Q: How can a minibinder cover a surface of helices and strands, burying its greasy side chains without stranding the polar groups among them? The target is V-type ATP synthase subunit F from an unclassified Candidatus Bathyarchaeota.

Target sequence: MLKAYVIGNKDLVLSFKLIGIPGLSVSNKEEALIALNRIIETKEAEMIFISEDLSTLIENELDAVRLKNTGFLIVEVPGRSEVKGELPSVQKLIQKILKVRV

Starting binder: MLRRRRERIIMSNGGDNEEKIREWIEVMKEMREAFKEILEALEEGGIDFEELREVPKDVADKLFEVIEELEELLRQ

Predicted structure:
């Protein structure tokens, strides 16, 4: 089964985690690059989802990865500006609701 | 920016791996359905936090766009 991974802010990572996709919450360009390069080197995912705000910061590096690596799909997804950390109790509530569906 | 990224997706895959592109499409369709189920569950549960709905909705919309682009690529 194809593996996917998400790199973005906490809200984006939470949303993907709710559908069973792992990810890493990062807060700057350097962390995003480290995560991206690790996934490429280890091949732990073939589909990489990156928030648009981060992709703008690392546009040139993403272009280079796309040119060098034909076995990966990199998808830029909407990243909302930081609304501040989401409330933890809401995450628990959503997971309770979704367990009925998963 | 977006124009160049889309052109690079096409170039990097070169149309050489149609089966892999179809697998990507299938997985993204499943993900889009999963996000739609999240949105339905939030509505059924009476959760009114708009911030919790914005991200899944925006991601589902983006997945639809990428799926359409990849399907168009396969038709060429």
């Amino acid at each position: 089964m194809l593996k996917a991974y998400v790199i973005g802010n906490k809200d984006l990572v939470l949303s993907f985690k709710l559908i069973g996709i792992p990810g890493l919450s990062v807060s700057n360009k350097e962390e995003a690059l480290i995560a991206l390069n690790r996934i490429i080197e280890t091949k732990e995912a073939e589909m990489i989802f990156i928030s648009e705000d981060l992709s703008t910061l690392i546009e040139n590096e993403l272009d280079a990865v796309r040119l060098k690596n034909t076995g990966f799909l990199i998808v830029e997804v909407p990243g909302r500006s930081e609304v501040k950390g989401e409330l933890p109790s809401v995450q628990k509530l959503i997971q309770k609701i979704l367990k009925v569906r998963v | 920016m977006l124009r160049r990224r889309r052109e690079r997706i096409i170039m990097s895959n070169g149309g050489d791996n149609e089966e892999k592109i179809r697998e990507w499409i299938e997985v993204m369709k499943e993900m889009r359905e999963a996000f739609k189920e999240i949105l339905e569950a939030l509505e059924e549960g009476g959760i009114d936090f708009e911030e919790l709905r914005e991200v899944p909705k925006d991601v589902a919309d983006k997945l639809f766009e990428v799926i359409e682009e990849l399907e168009e690529l396969l038709r060429q």

A: It needs to match both shape and polarity. Every structure here, like every gain, loss or tie, is a computational estimate rather than a measurement. Each design makes swaps in the binder and is compared with the reference, the best design so far.

Q: The first design combines S12→T, M31→L, F49→A and K62→T. Binder S12 has no lasting contact, while M31 touches target F16, I19 and F49. The binder's own F49 meets target V90, and K62 meets target V77 and P78. What happens?

A: Predicted binding is stronger, and this becomes the reference. T12 hydrogen-bonds to the target's F72 backbone, and L31 trades target F16 for I21. A49 loses its contact, while T62 keeps the old partners. The added bond and reshaped packing may help, but no single swap can be credited.

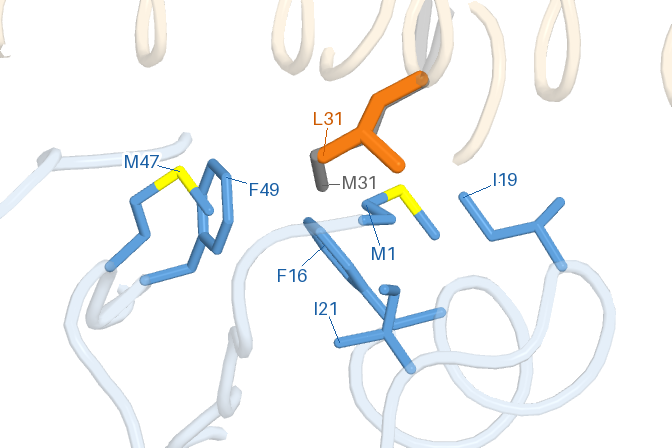
M31→L beside target F16, I19, I21 and F49, with the old side chain gray, the new one orange and the target blue. Dashes in these pictures mark polar contacts in a single prediction; the text counts only contacts that most of the models share.

Q: What about N13→S, I47→H, V55→N and T62→N? Loop residue N13 hydrogen-bonds to the target backbone at R66, L67 and N69. I47 touches target I97, V55 target D11 and L12, and T62 target V77 and P78.

A: The set is predicted to be strongly deleterious, and no reliable pose emerges. Shortening a hydrogen-bonding side chain while making several packing residues more polar may remove too much at once.

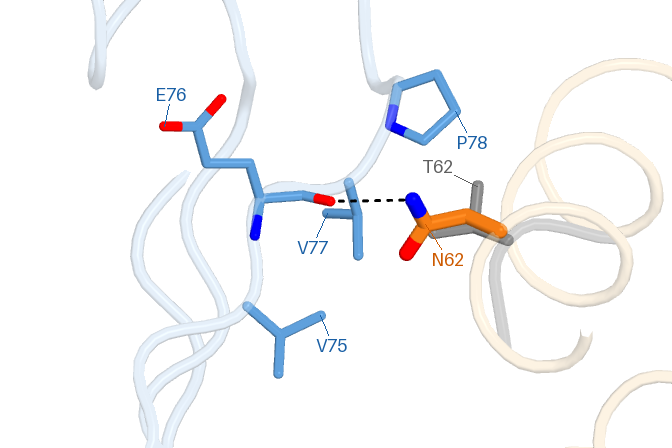
T62→N near target V77 and P78.

Q: And L31→I alone, where the first helix rests on target I19, I21 and F49?

A: It is predicted to be neutral, so the reference stands. Isoleucine reaches the same residues, suggesting that this hydrophobic patch accepts either branching pattern.

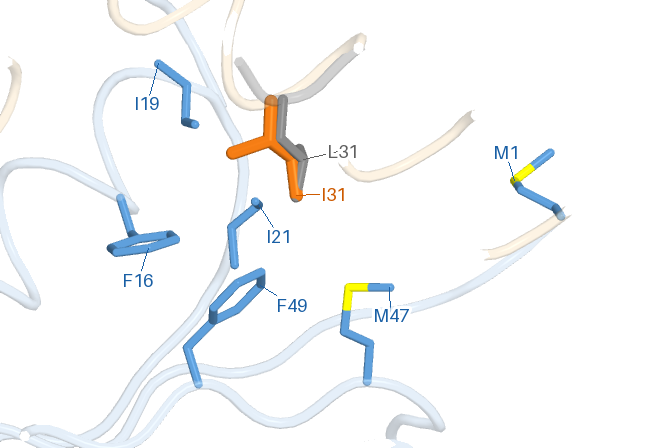
L31→I among target I19, I21 and F49.

Q: Loop residue I9 forms a backbone-to-backbone hydrogen bond with target E76. What does I9→Y do?

A: Predicted binding is about the same. Tyrosine lies against target L73, and the backbone bond is no longer seen, so one interaction may offset the other.

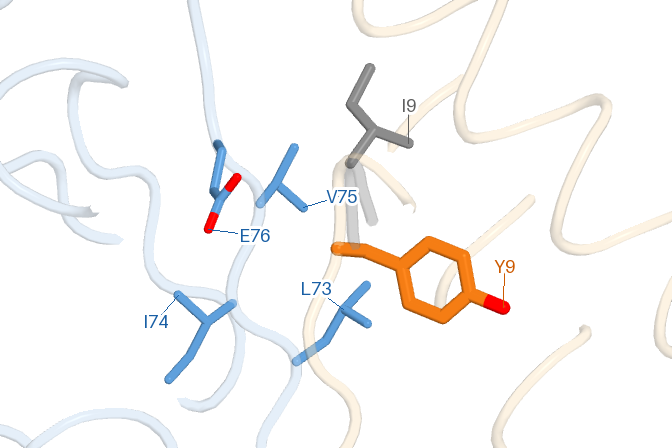
I9→Y along the target strand from L73 to E76.

Q: Take V27→L, L52→F, V59→I and L63→Y. V27 touches target M1, L2 and M47, while L52, V59 and L63 touch target L93, F16 and F49, respectively.

A: Predicted binding is much weaker. Most partners remain: L27 loses target M1, I59 adds L12, and Y63 adds F16. Every swap adds bulk, so crowding is plausible, though the contacts identify no culprit.

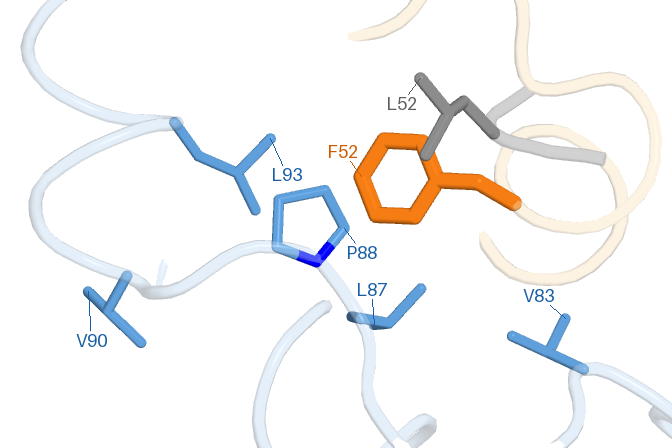
L52→F near target V90 and L93.

Q: L70, in the second helix, rests against target L73. How does L70→E fare?

A: It is predicted to be deleterious. Glutamate makes no lasting contact, and the pose shifts. A carboxylate is probably a poor substitute for leucine against a hydrophobic side chain.

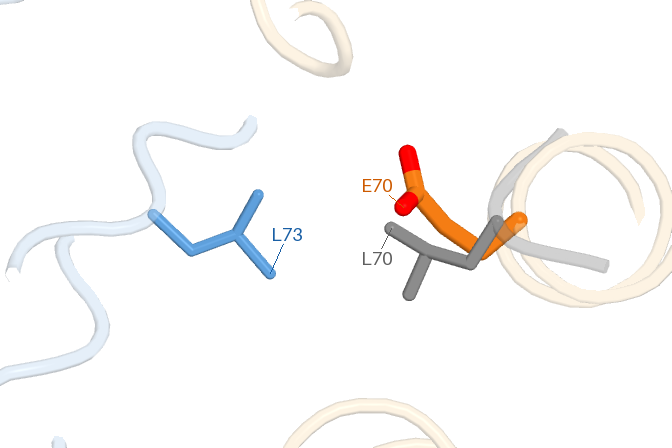
L70→E beside target L73.

Q: What of R8→N, where the loop arginine only grazes target E76?

A: Predicted binding weakens. The binder shifts, and asparagine merely brushes target L73 and I74. Losing positive charge near a glutamate may matter, but such faint contacts explain little.

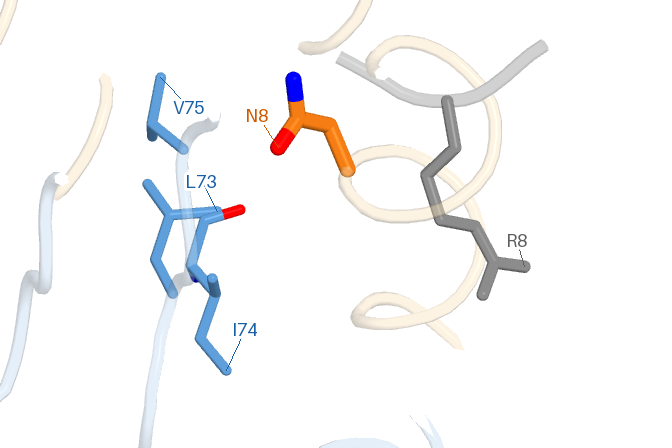
R8→N near target L73, I74 and V75, with the old binder laid onto the new pose.

Q: Back to I9 and its backbone bond with target E76: what about I9→F?

A: The swap is predicted to be neutral. Phenylalanine contacts target L73 and V75, and the backbone bond again drops out. The position seems to tolerate a ring, with or without a hydroxyl.

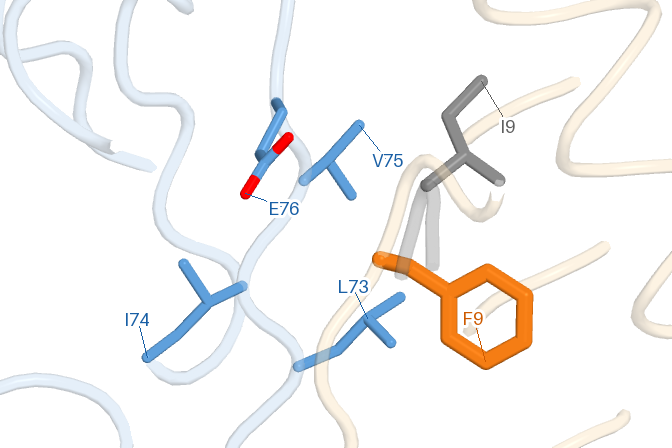
I9→F alongside target L73, V75 and E76.

Q: F35, in the first helix, sits on target S15, F16 and I19. What follows from F35→Y?

A: Weaker predicted binding. Tyrosine keeps that packing and hydrogen-bonds to target S15 and to the backbone of S15 and F16. Those bonds may not repay the cost of taking a hydroxyl out of water and fitting it into a snug site.

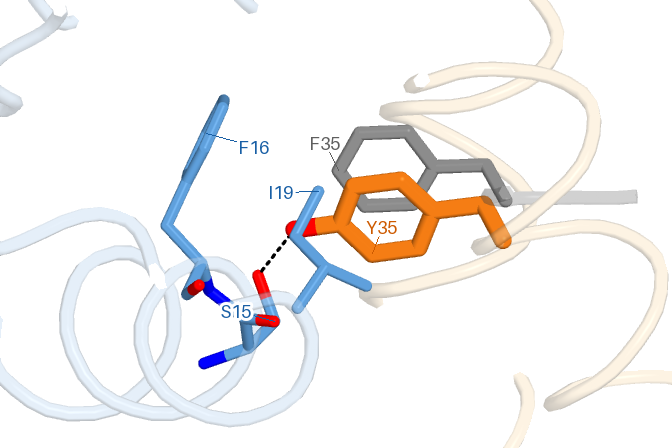
F35→Y against target S15, F16 and I19.

Q: Consider R4→L, A34→Y, F35→T and I38→M. R4 has no persistent partner. A34 touches target I19, F35 target S15, F16 and I19, and I38 target L18 and I19.

A: Together they are predicted to be highly deleterious. L4 remains unengaged, Y34 and M38 keep their partners, and T35 retains only target I19. The pose moves, and binder V55 leaves target D11 and L12. Losing the ring at 35 may contribute, although the other swaps cloud that reading.

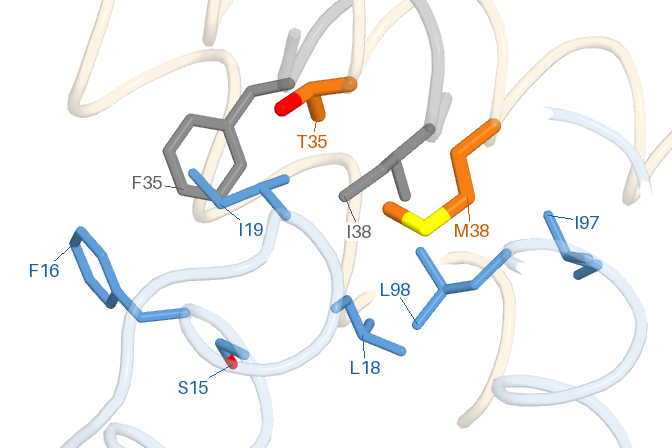
I38→M and F35→T near target S15, F16, L18 and I19.

Q: And F35→W alone, at that same contact with target S15, F16 and I19?

A: Predicted binding is far weaker. Tryptophan gains target L18 but loses F16, and binder V55 again parts from target D11 and L12. The larger ring probably fits poorly and disturbs neighbouring packing.

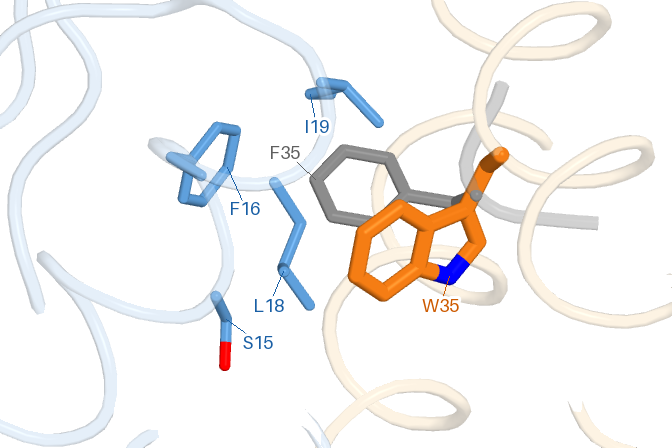
F35→W beside target S15, F16, L18 and I19.

Q: W24, in the first helix, covers target M47, G71, F72 and L73. What does W24→F change?

A: Its predicted effect is neutral. Phenylalanine keeps target M47 and L73, gives up G71 and F72, and picks up L2. A smaller aromatic apparently covers enough of this patch.

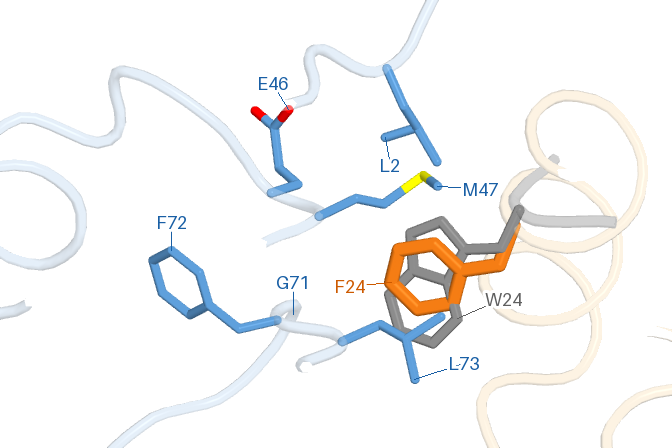
W24→F among target L2, M47, G71, F72 and L73.

Q: Further along that helix, L42 touches target I97. What about L42→A?

A: Predicted binding is essentially unchanged. Alanine makes no lasting contact, so the leucine's packing probably contributes little.

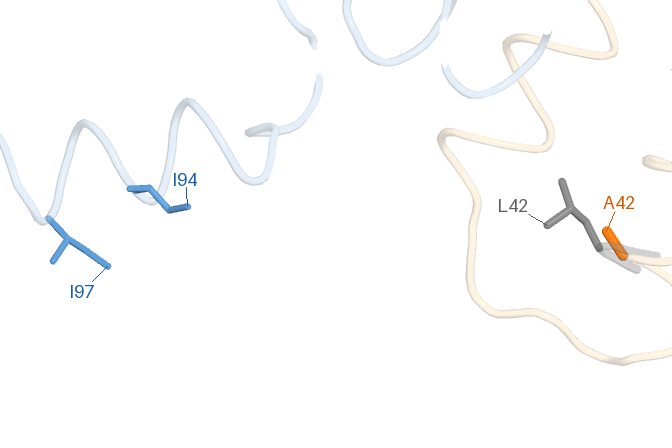
L42→A near target I94 and I97.

Q: Now R4→N, L31→F, F35→M and E54→P. R4 has no regular partner, L31 meets target I19, I21 and F49, and F35 meets target S15, F16 and I19. E54 forms a salt bridge with target R80.

A: This combination is predicted to be deleterious. N4 stays free and F31 adds target A4, but M35 holds only target I19, and P54 loses the salt bridge. Thinner packing, lost charge pairing and a proline within a helix could each contribute.

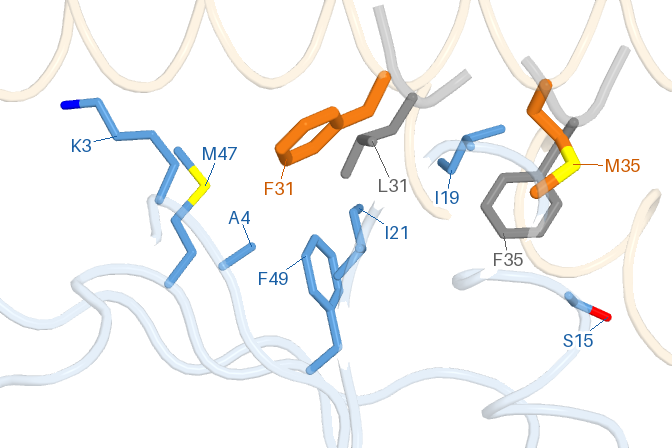
L31→F and F35→M near target A4, I19, I21 and F49.

Q: How about A41→F, E44→Q, V55→N and T62→P? Neither A41 nor E44 has a lasting contact. V55 touches target D11 and L12, and T62 target V77 and P78.

A: Predicted binding is weaker, with a shifted pose. F41 reaches target I94 and I97, while Q44 remains unengaged. N55 only skims target R80, and P62 keeps just target P78. New salt bridges form elsewhere, but perhaps cannot offset the second helix's lost packing.

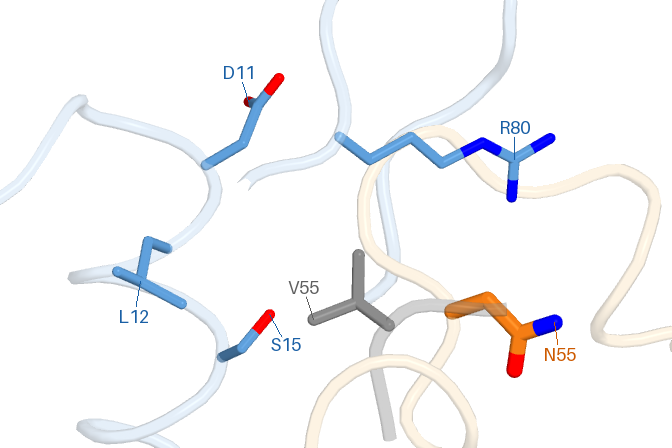
V55→N near target D11, L12 and R80.

Q: What happens with E30→K, F35→Y, E40→R and A41→R? E30 grazes target M1, F35 rests on target S15, F16 and I19, and E40 and A41 have no stable partners.

A: The design is predicted to be severely deleterious. K30 and R40 make no lasting contacts, while Y35 forms its hydrogen bonds again but stops packing against target F16. R41 lies close to target R101, so like-charge repulsion may add to the penalty tyrosine carries alone.

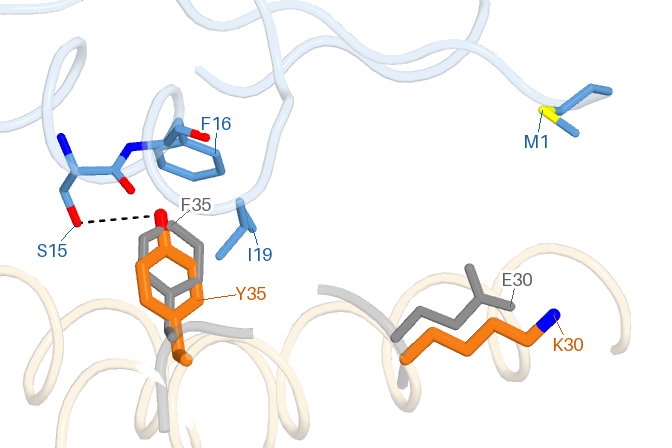
F35→Y and E30→K near target M1, S15, F16 and I19.

Q: Loop residue G14 has no sustained contact with the target. What does G14→R do?

A: It is predicted to be beneficial, and this design becomes the reference. Arginine has no sustained contact either, so the contacts do not explain the gain. Replacing glycine might make the loop less floppy.

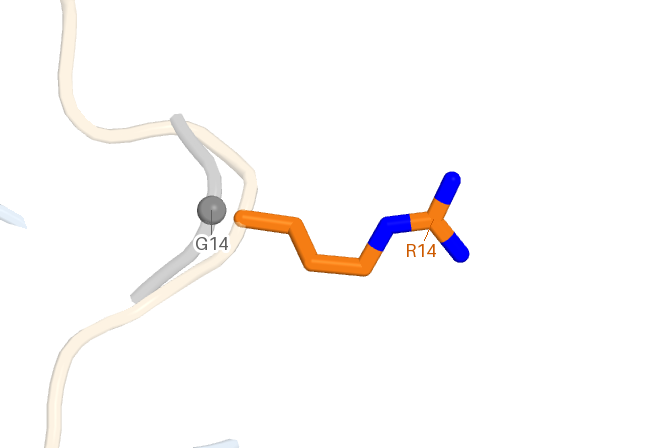
G14→R, with no target residue close enough to be drawn.

Q: Which design is best overall?

A: That one, carrying S12→T, M31→L, F49→A, K62→T and G14→R. Its predicted binding is much stronger than the starting binder's, and its interface is modelled with confidence.

Final binder: MLRRRRERIIMTNRGDNEEKIREWIEVMKELREAFKEILEALEEGGIDAEELREVPKDVADTLFEVIEELEELLRQ

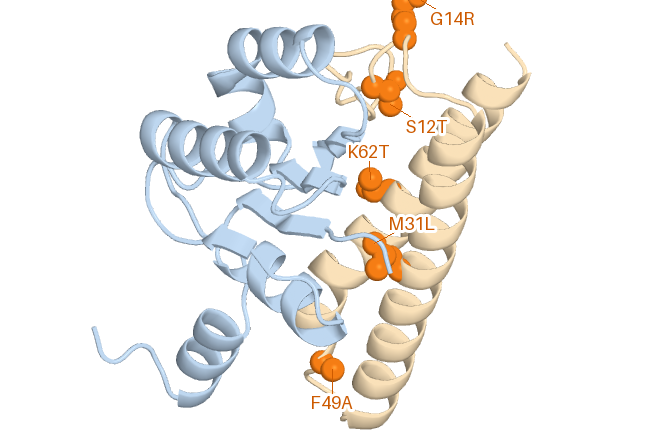
The whole final complex, with the target pale blue, the binder pale orange and side chains that differ from the start as orange spheres.

Q: So what does this target want from a binder?

A: The predictions favor hydrophobic packing that fits closely. Binder position 35 prefers phenylalanine, against target S15, F16 and I19, over tyrosine or tryptophan. Position 31 takes leucine or isoleucine, 24 takes tryptophan or phenylalanine, and 70 prefers leucine to glutamate against target L73. V27, L52, V55, V59, T62 and L63 add packing, though their swaps appear only in groups.

The binder's loop supplies polar contacts in the model. I9 and M11 pair with the backbone of the target's strand, R5 and R6 form salt bridges with target E76, and N13 hydrogen-bonds to backbone around target R66. Arginine is favored at 8 and 14 for unclear reasons, while 9 tolerates aromatics and 42 tolerates alanine.

The predictions argue against enlarging F35 or putting a carboxylate at 70. More tentatively, they disfavor enlarging several packed residues at once, asparagine at 55, proline in the second helix and positive charge beside target R101.